# Shaping a minibinder for the Hik34 kinase domain

A proline set within a helix is the most distinctive residue of this site on the histidine kinase domain of Hik34, a sensor kinase from Synechocystis sp. Around it, helices present a mixture of hydrophobic and polar side chains to a 90-residue helical minibinder.

Target sequence: ALTHEVRTPLTSIRTLTKLLLRRKDLSPEVLKRIESIDRECSDQISRMDLIFRATELESTPLPELVVPLTVTSLEAVFQAGIPRWQKQAQRYNVNLQAQIPHSLPQVWSNPSLLDQVLGGMIEKFVRNFNGGGEINLQITTAGDQLKVQFHTQSVHQANPVRALGELLMFQPQTGCLSLNWDVTKNLFQLLGGKLIVRRRSPSEEILTIYLKCEQ

Starting binder: SDSDEEQQLIKLFRYLRNNGDFESFKKLLEEIIELIKELINSGELSDEIVKKLSKALRKLRFFFPFLNNAAEREEDEDEDEEEEEEEEER

All structures and binding effects here are computed, and none has been checked by experiment. Each step makes one or more swaps in the current lead, the best design so far, and is judged against it. Swapped residues always belong to the binder.

## Step 1

Binder N18, in helix 1, has no steady target contact, loop residue N19 grazes target E166, and L39, in helix 2, rests against target I34 and I37. Are N18Q, N19M and L39Q together expected to enhance or reduce affinity?

Prediction: They reduce it sharply, and no reliable bound arrangement emerges. Putting a polar amide against two isoleucines is a plausible cause, though L39Q is not isolated.

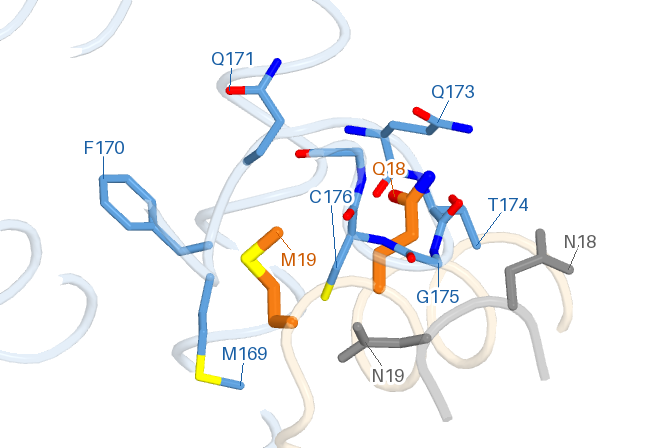
N18Q and N19M overlaid on the earlier pose near target residues including F170, Q171 and L177, with old side chains gray, new ones orange and target residues blue. Dashes in these pictures mark polar contacts in a single prediction; only those that persist from model to model count as bonds in the text.

## Step 2

Binder K11, in helix 1, touches target T55. In helix 2, L29 meets target L10 and Q44, while S42 brushes target V30. How do K11D, L29K and S42A change binding?

Prediction: They erode it severely, leaving the placement uncertain. Burying a lysine's charge beside target L10 may be costly, but the charge reversal at position 11 could also matter.

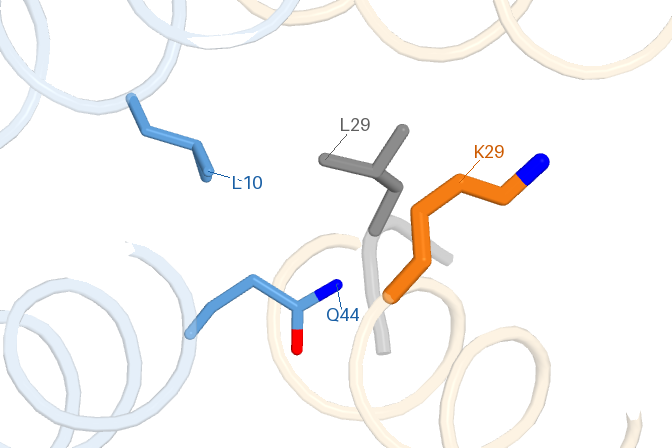
L29K with target L10 and Q44.

## Step 3

Along binder helix 2, L29 touches target L10 and Q44, I32 lies against target E40 and C41, E38 forms a salt bridge with target R33, and L39 covers target I34 and I37. Before L29Y, I32V, E38G and L39I go on an order sheet, do they hurt binding?

Prediction: Yes, binding suffers, and the model cannot place the binder with confidence. Glycine removes the salt-bridging group and tends to weaken helices, while the other swaps reshape the contact face. Any of these could contribute.

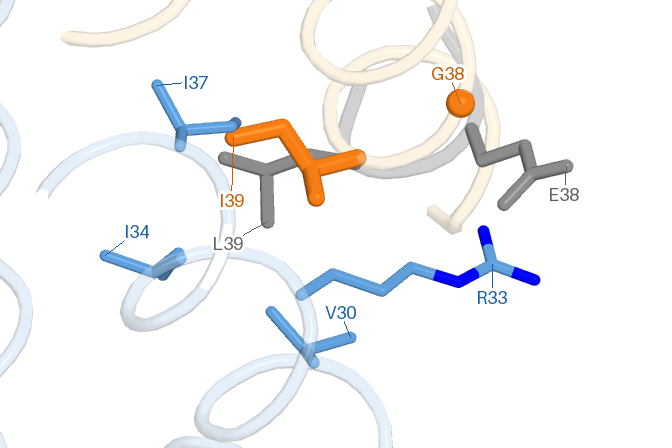
L39I and E38G with target V30, R33, I34 and I37.

## Step 4

Binder K11 touches target T55, and loop residue E44 hydrogen-bonds to target S27 and leans on target V30. In helix 3, K52 meets target L16 and A56 meets target I13. Should K11Y, E44D, K52P and A56G raise or lower affinity?

Prediction: They lower it greatly, with no dependable complex. Proline and glycine one turn apart may destabilize helix 3, and the shorter aspartate may fall short of target S27.

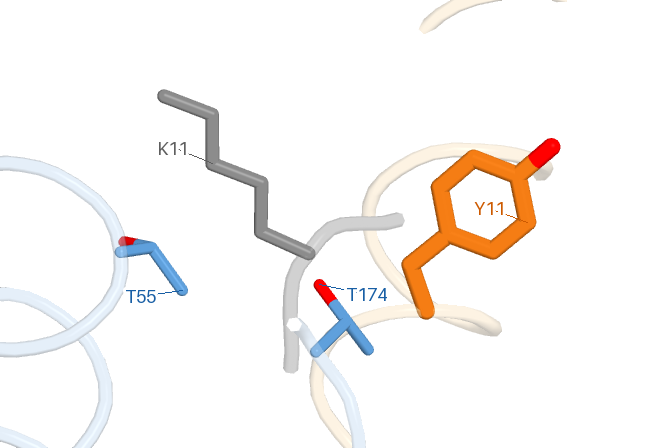
K11Y overlaid on the earlier pose with target T55 and T174.

## Step 5

Binder L29 sits against target L10 and Q44. What does L29Y alone do to binding?

Prediction: It leaves binding about as is, so the lead stays. Tyrosine keeps both partners as the binder moves. Binder Y15 gains target E58 and F25 gains target I51, but hydrogen bonds to target R47 and Q44 disappear, as does binder F63's contact with target P9. These changes may offset each other. The loss in step 3 thus seems to involve the other swaps.

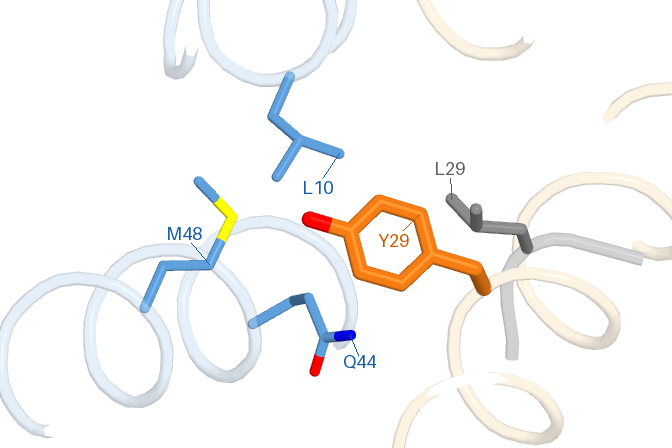
L29Y with target L10, Q44 and M48.

## Step 6

Binder E5, in helix 1, touches target T3 and E5. In helix 2, F25 contacts target Q44 and M48, with a backbone hydrogen bond to the former, and L29 meets target L10 and Q44. Loop residue L45 rests on target L20. Do E5V, F25Y, L29V and L45V harm binding?

Prediction: Yes, badly, and no trustworthy pose remains. Valines may leave gaps where leucines reached the target, and tyrosine may bury an unpaired hydroxyl.

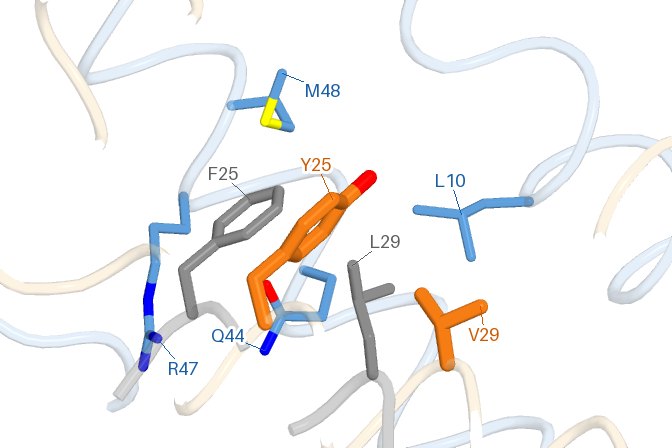
F25Y and L29V with target L10, Q44, R47 and M48.

## Step 7

Binder L28, in helix 2, lies against target Q44. Is L28Q expected to be affinity-enhancing or affinity-reducing?

Prediction: Enhancing, and this variant becomes the current lead. Glutamine keeps the Q44 contact and hydrogen-bonds to target E40, including its backbone. Elsewhere, binder L9 trades target V6 for L2, and F63 leaves target P9. An amide probably suits this polar patch because it offers bonds that leucine cannot.

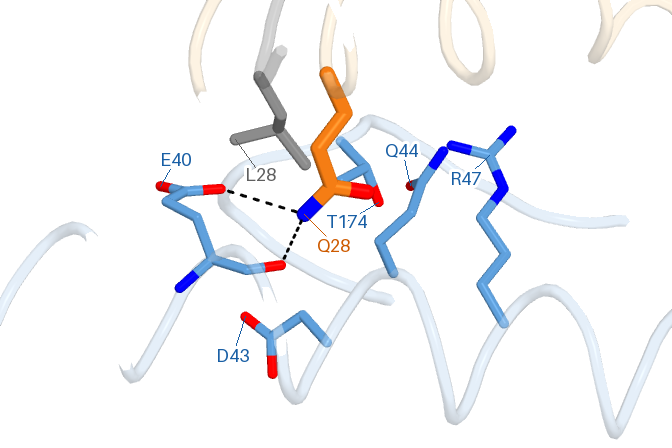
L28Q with target E40, D43, Q44 and R47.

## Step 8

Binder L39 nestles against target I34 and I37. How does L39F affect binding?

Prediction: It erodes binding heavily, and the binder has no convincing placement. Phenylalanine is also hydrophobic, so the likely problem is fitting its broad, rigid ring here.

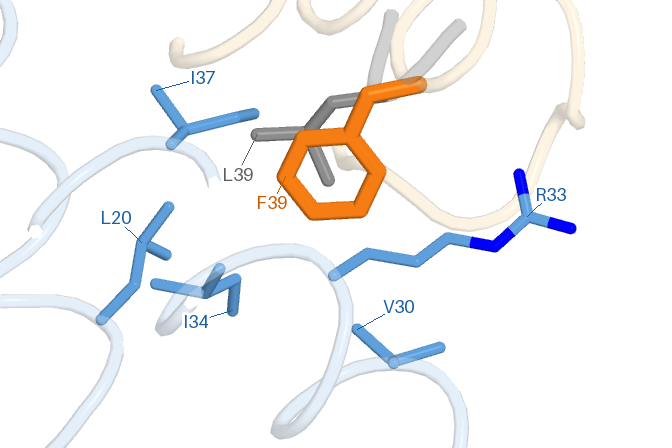
L39F with target L20, V30, R33, I34 and I37.

## Step 9

Binder L39 again starts against target I34 and I37. Would ordering L39M mean giving up any binding?

Prediction: Yes, a great deal, and the pose is unresolved. Methionine is flexible and close to leucine in size, so bulk alone cannot explain both single swaps. The site appears to favor leucine's particular branched shape.

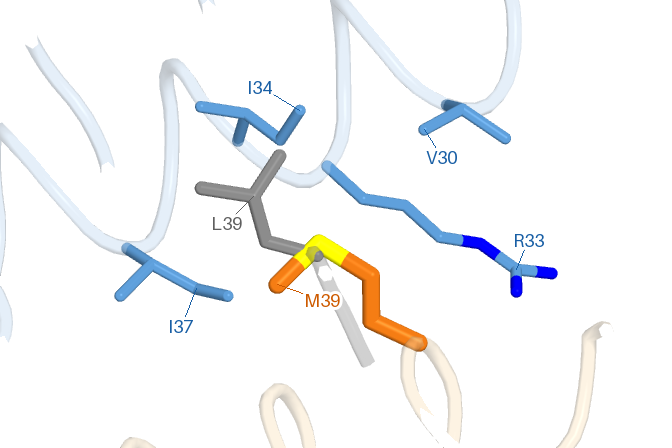
L39M with target V30, R33, I34 and I37.

## Step 10

In binder helix 2, D21 makes a backbone hydrogen bond with target R47, and I32 touches target E40 and C41. Loop residue E44 engages target S27 and V30. Do D21W, I32E and E44V strengthen or weaken affinity?

Prediction: They weaken it drastically, and no clear docking survives. Glutamate at 32 could repel target E40, valine cannot reproduce E44's side-chain bonding, and tryptophan adds considerable bulk. Their separate costs are unknown.

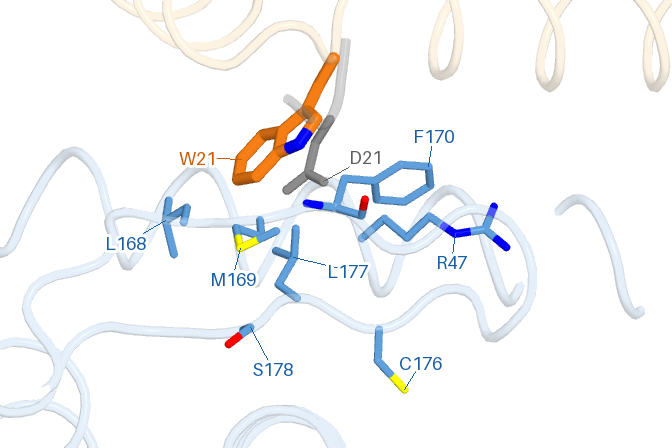
D21W with target residues including R47, L168 and L177.

## Step 11

Binder F25 lies against target Q44, R47 and M48, and its backbone hydrogen-bonds to Q44. What happens to binding with F25K?

Prediction: It falls steeply, without a credible bound structure. Lysine probably fails to replace the ring's nonpolar surface, and it brings a positive charge close to target R47.

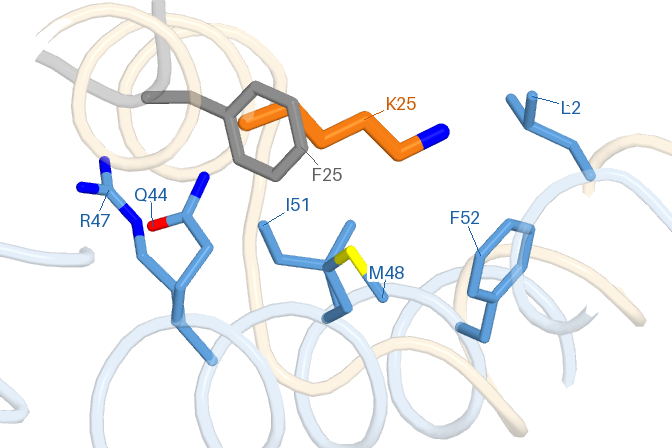
F25K overlaid on the earlier pose with target Q44, R47, M48, I51 and F52.

## Step 12

Binder L60, in helix 3, meets target P9 and L10. Does L60F come at a cost to binding?

Prediction: Yes, binding suffers. Phenylalanine keeps both partners and also reaches target I13, while the binder repositions. The contacts do not explain the loss, though making room for the ring may worsen the overall fit.

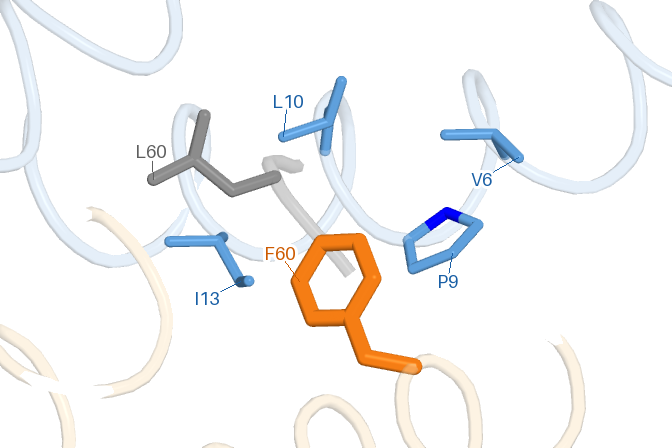
L60F with target V6, P9, L10 and I13, the old binder overlaid on the new pose.

## Step 13

Binder D4 and F13, in helix 1, and loop residue N19 have no steady target contacts in the current lead. Are D4R, F13Y and N19A expected to increase or decrease affinity?

Prediction: They increase it, and all three join the lead. R4 and Y13 make no lasting target contact, and A19 only grazes target L168. The binder settles differently, with Y15 hydrogen-bonding to target E58 and L29 touching target L10. The benefit seems indirect and cannot be assigned to one swap.

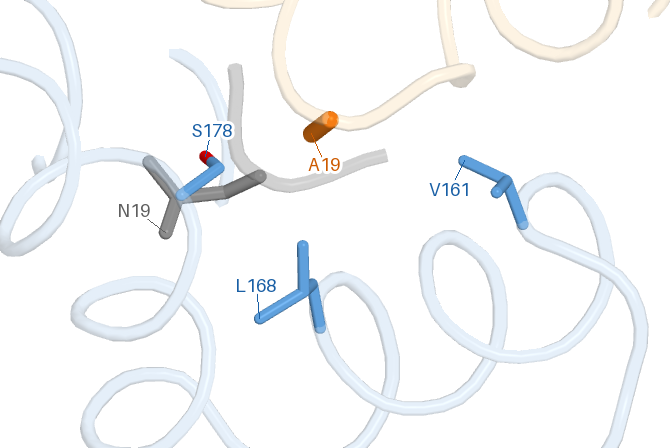
N19A with target V161, L168 and S178, the old binder overlaid on the new pose.

## Step 14

Binder D21 now skims target R47 and L168, L45 rests on target L20, and E85, in helix 4, touches target I196. How do D21E, L45T and E85D alter binding?

Prediction: They erode it. E21 forms a salt bridge with target R47, but T45 and D85 have no steady partners. As the binder moves, E38 loses target R33 and E44 loses its bond to the backbone of target S27. These losses apparently outweigh the new bridge.

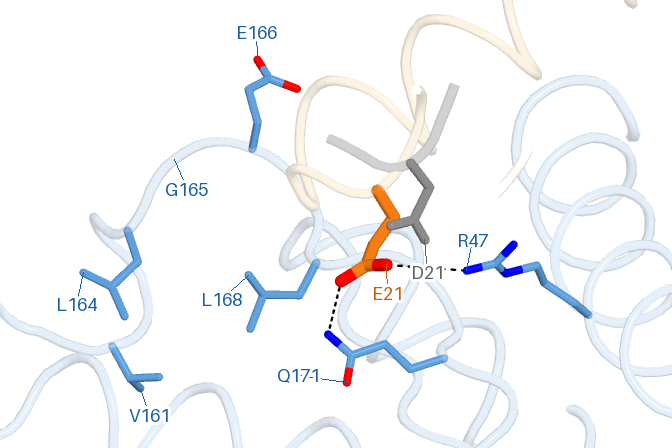
D21E with target residues including R47, E166 and L168.

## Step 15

Binder R14, in helix 1, and K27, in helix 2, have no steady target contacts. N18 now hydrogen-bonds to target D182, and A56 touches target P9 and I13. Before ordering R14I, N18K, K27R and A56Q, should we expect them to hurt binding?

Prediction: No, they help, and all four enter the lead. Q56 lies against target S12 and I13, while I14, K18 and R27 lack steady partners. In the adjusted pose, binder L9 regains target V6, F63 regains target P9, and Y15 exchanges target T55 and E58 for L177. Glutamine's reach and the restored hydrophobic contacts may help, but no swap is isolated.

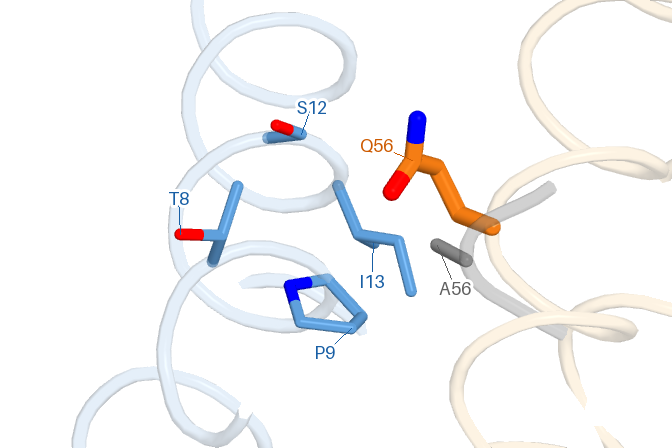
A56Q with target T8, P9, S12 and I13.

## Step 16

Binder D2, in helix 1, has no steady target partner. L29 meets target L10 and Q44, E38 forms a salt bridge with target R33, and E44 bonds to target S27 beside V30. Will D2M, L29M, E38D and E44L enhance or reduce affinity?

Prediction: They reduce it greatly. M2 stays unengaged and M29 keeps its partners, but D38 only brushes target R33 and L44 retains just target V30. The binder shifts, with helix 1 gaining target T60 and L62 while Y15 loses target L177. Losing the salt bridge and the S27 hydrogen bonds is the likeliest explanation.

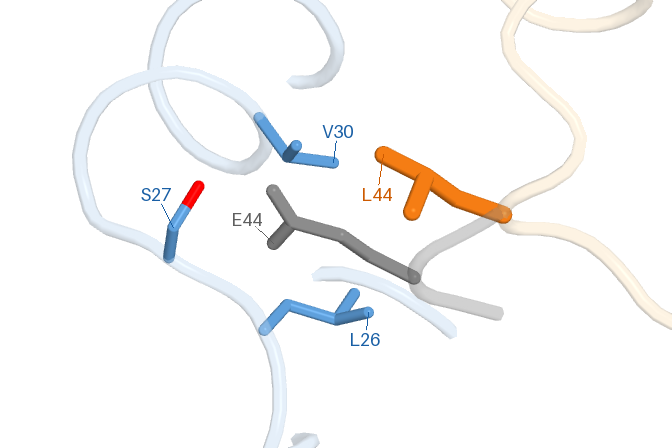
E44L with target L26, S27 and V30.

## Step 17

Binder Q8, in helix 1, grazes target F52. In helix 2, E31 has no steady target contact and I36 meets target I13 and I37. What do Q8A, E31K and I36V do to binding?

Prediction: They leave it essentially as is, and the lead stays. A8 touches target L2 and K31 forms a salt bridge with target E40, but V36 loses target I13. Binder Y15 trades target L177 for A54 and T55, and I32 gains target L10. Gains and losses may cancel.

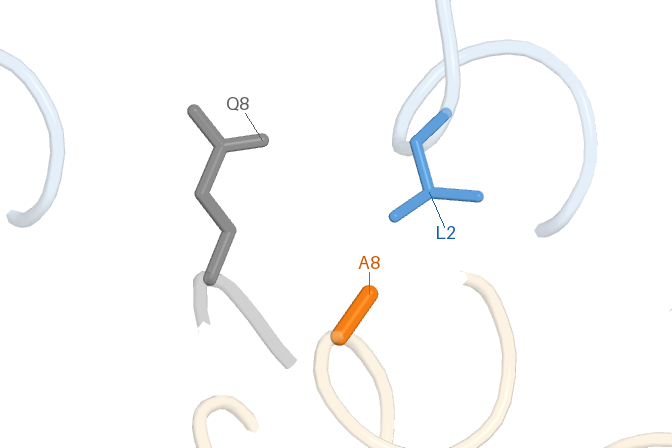
Q8A with target L2, the old binder overlaid on the new pose.

## What this target wants

The best design is the lead from step 15, carrying D4R, F13Y, R14I, N18K, N19A, K27R, L28Q and A56Q. Its interface is modeled with confidence, and it is predicted to bind far better than the start.

Final binder: SDSREEQQLIKLYIYLRKAGDFESFKRQLEEIIELIKELINSGELSDEIVKKLSKQLRKLRFFFPFLNNAAEREEDEDEDEEEEEEEEER

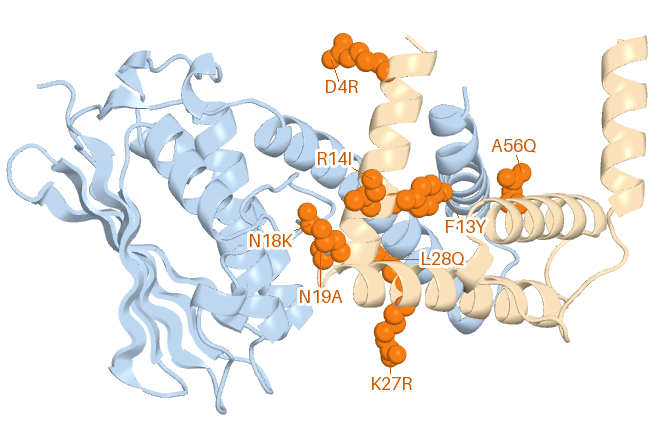
The whole final complex, with the target pale blue, the binder pale orange and side chains that differ from the start as orange spheres.

The predictions favor a closely fitted hydrophobic face. On binder helix 2, that means phenylalanine at 25 against target M48, leucine at 39 against target I34 and I37, and nonpolar residues at 29, 32, 35 and 36 between them. Position 29 also tolerates tyrosine. Binder L45, I49 and L53 cover target L20, L16 and I13, while L60 and F63 meet target P9. From helix 1, L12, Y15 and L16 gather around target I51.

Around this face, the predictions favor polar side chains long enough to reach their partners: glutamine at binder 28 for target E40, glutamate at 38 for target R33, and glutamate at 44 for target S27. Only Q28 is supported by a single swap. The glutamates, like Q56, are judged from grouped changes.

The predictions argue against phenylalanine or methionine at binder 39, phenylalanine at 60 and lysine at 25. More tentatively, they discourage charges at 29 and 32, proline or glycine in the contacting helices, and a smaller residue at 45. An added contact is favored only when the rest of the interface keeps its fit.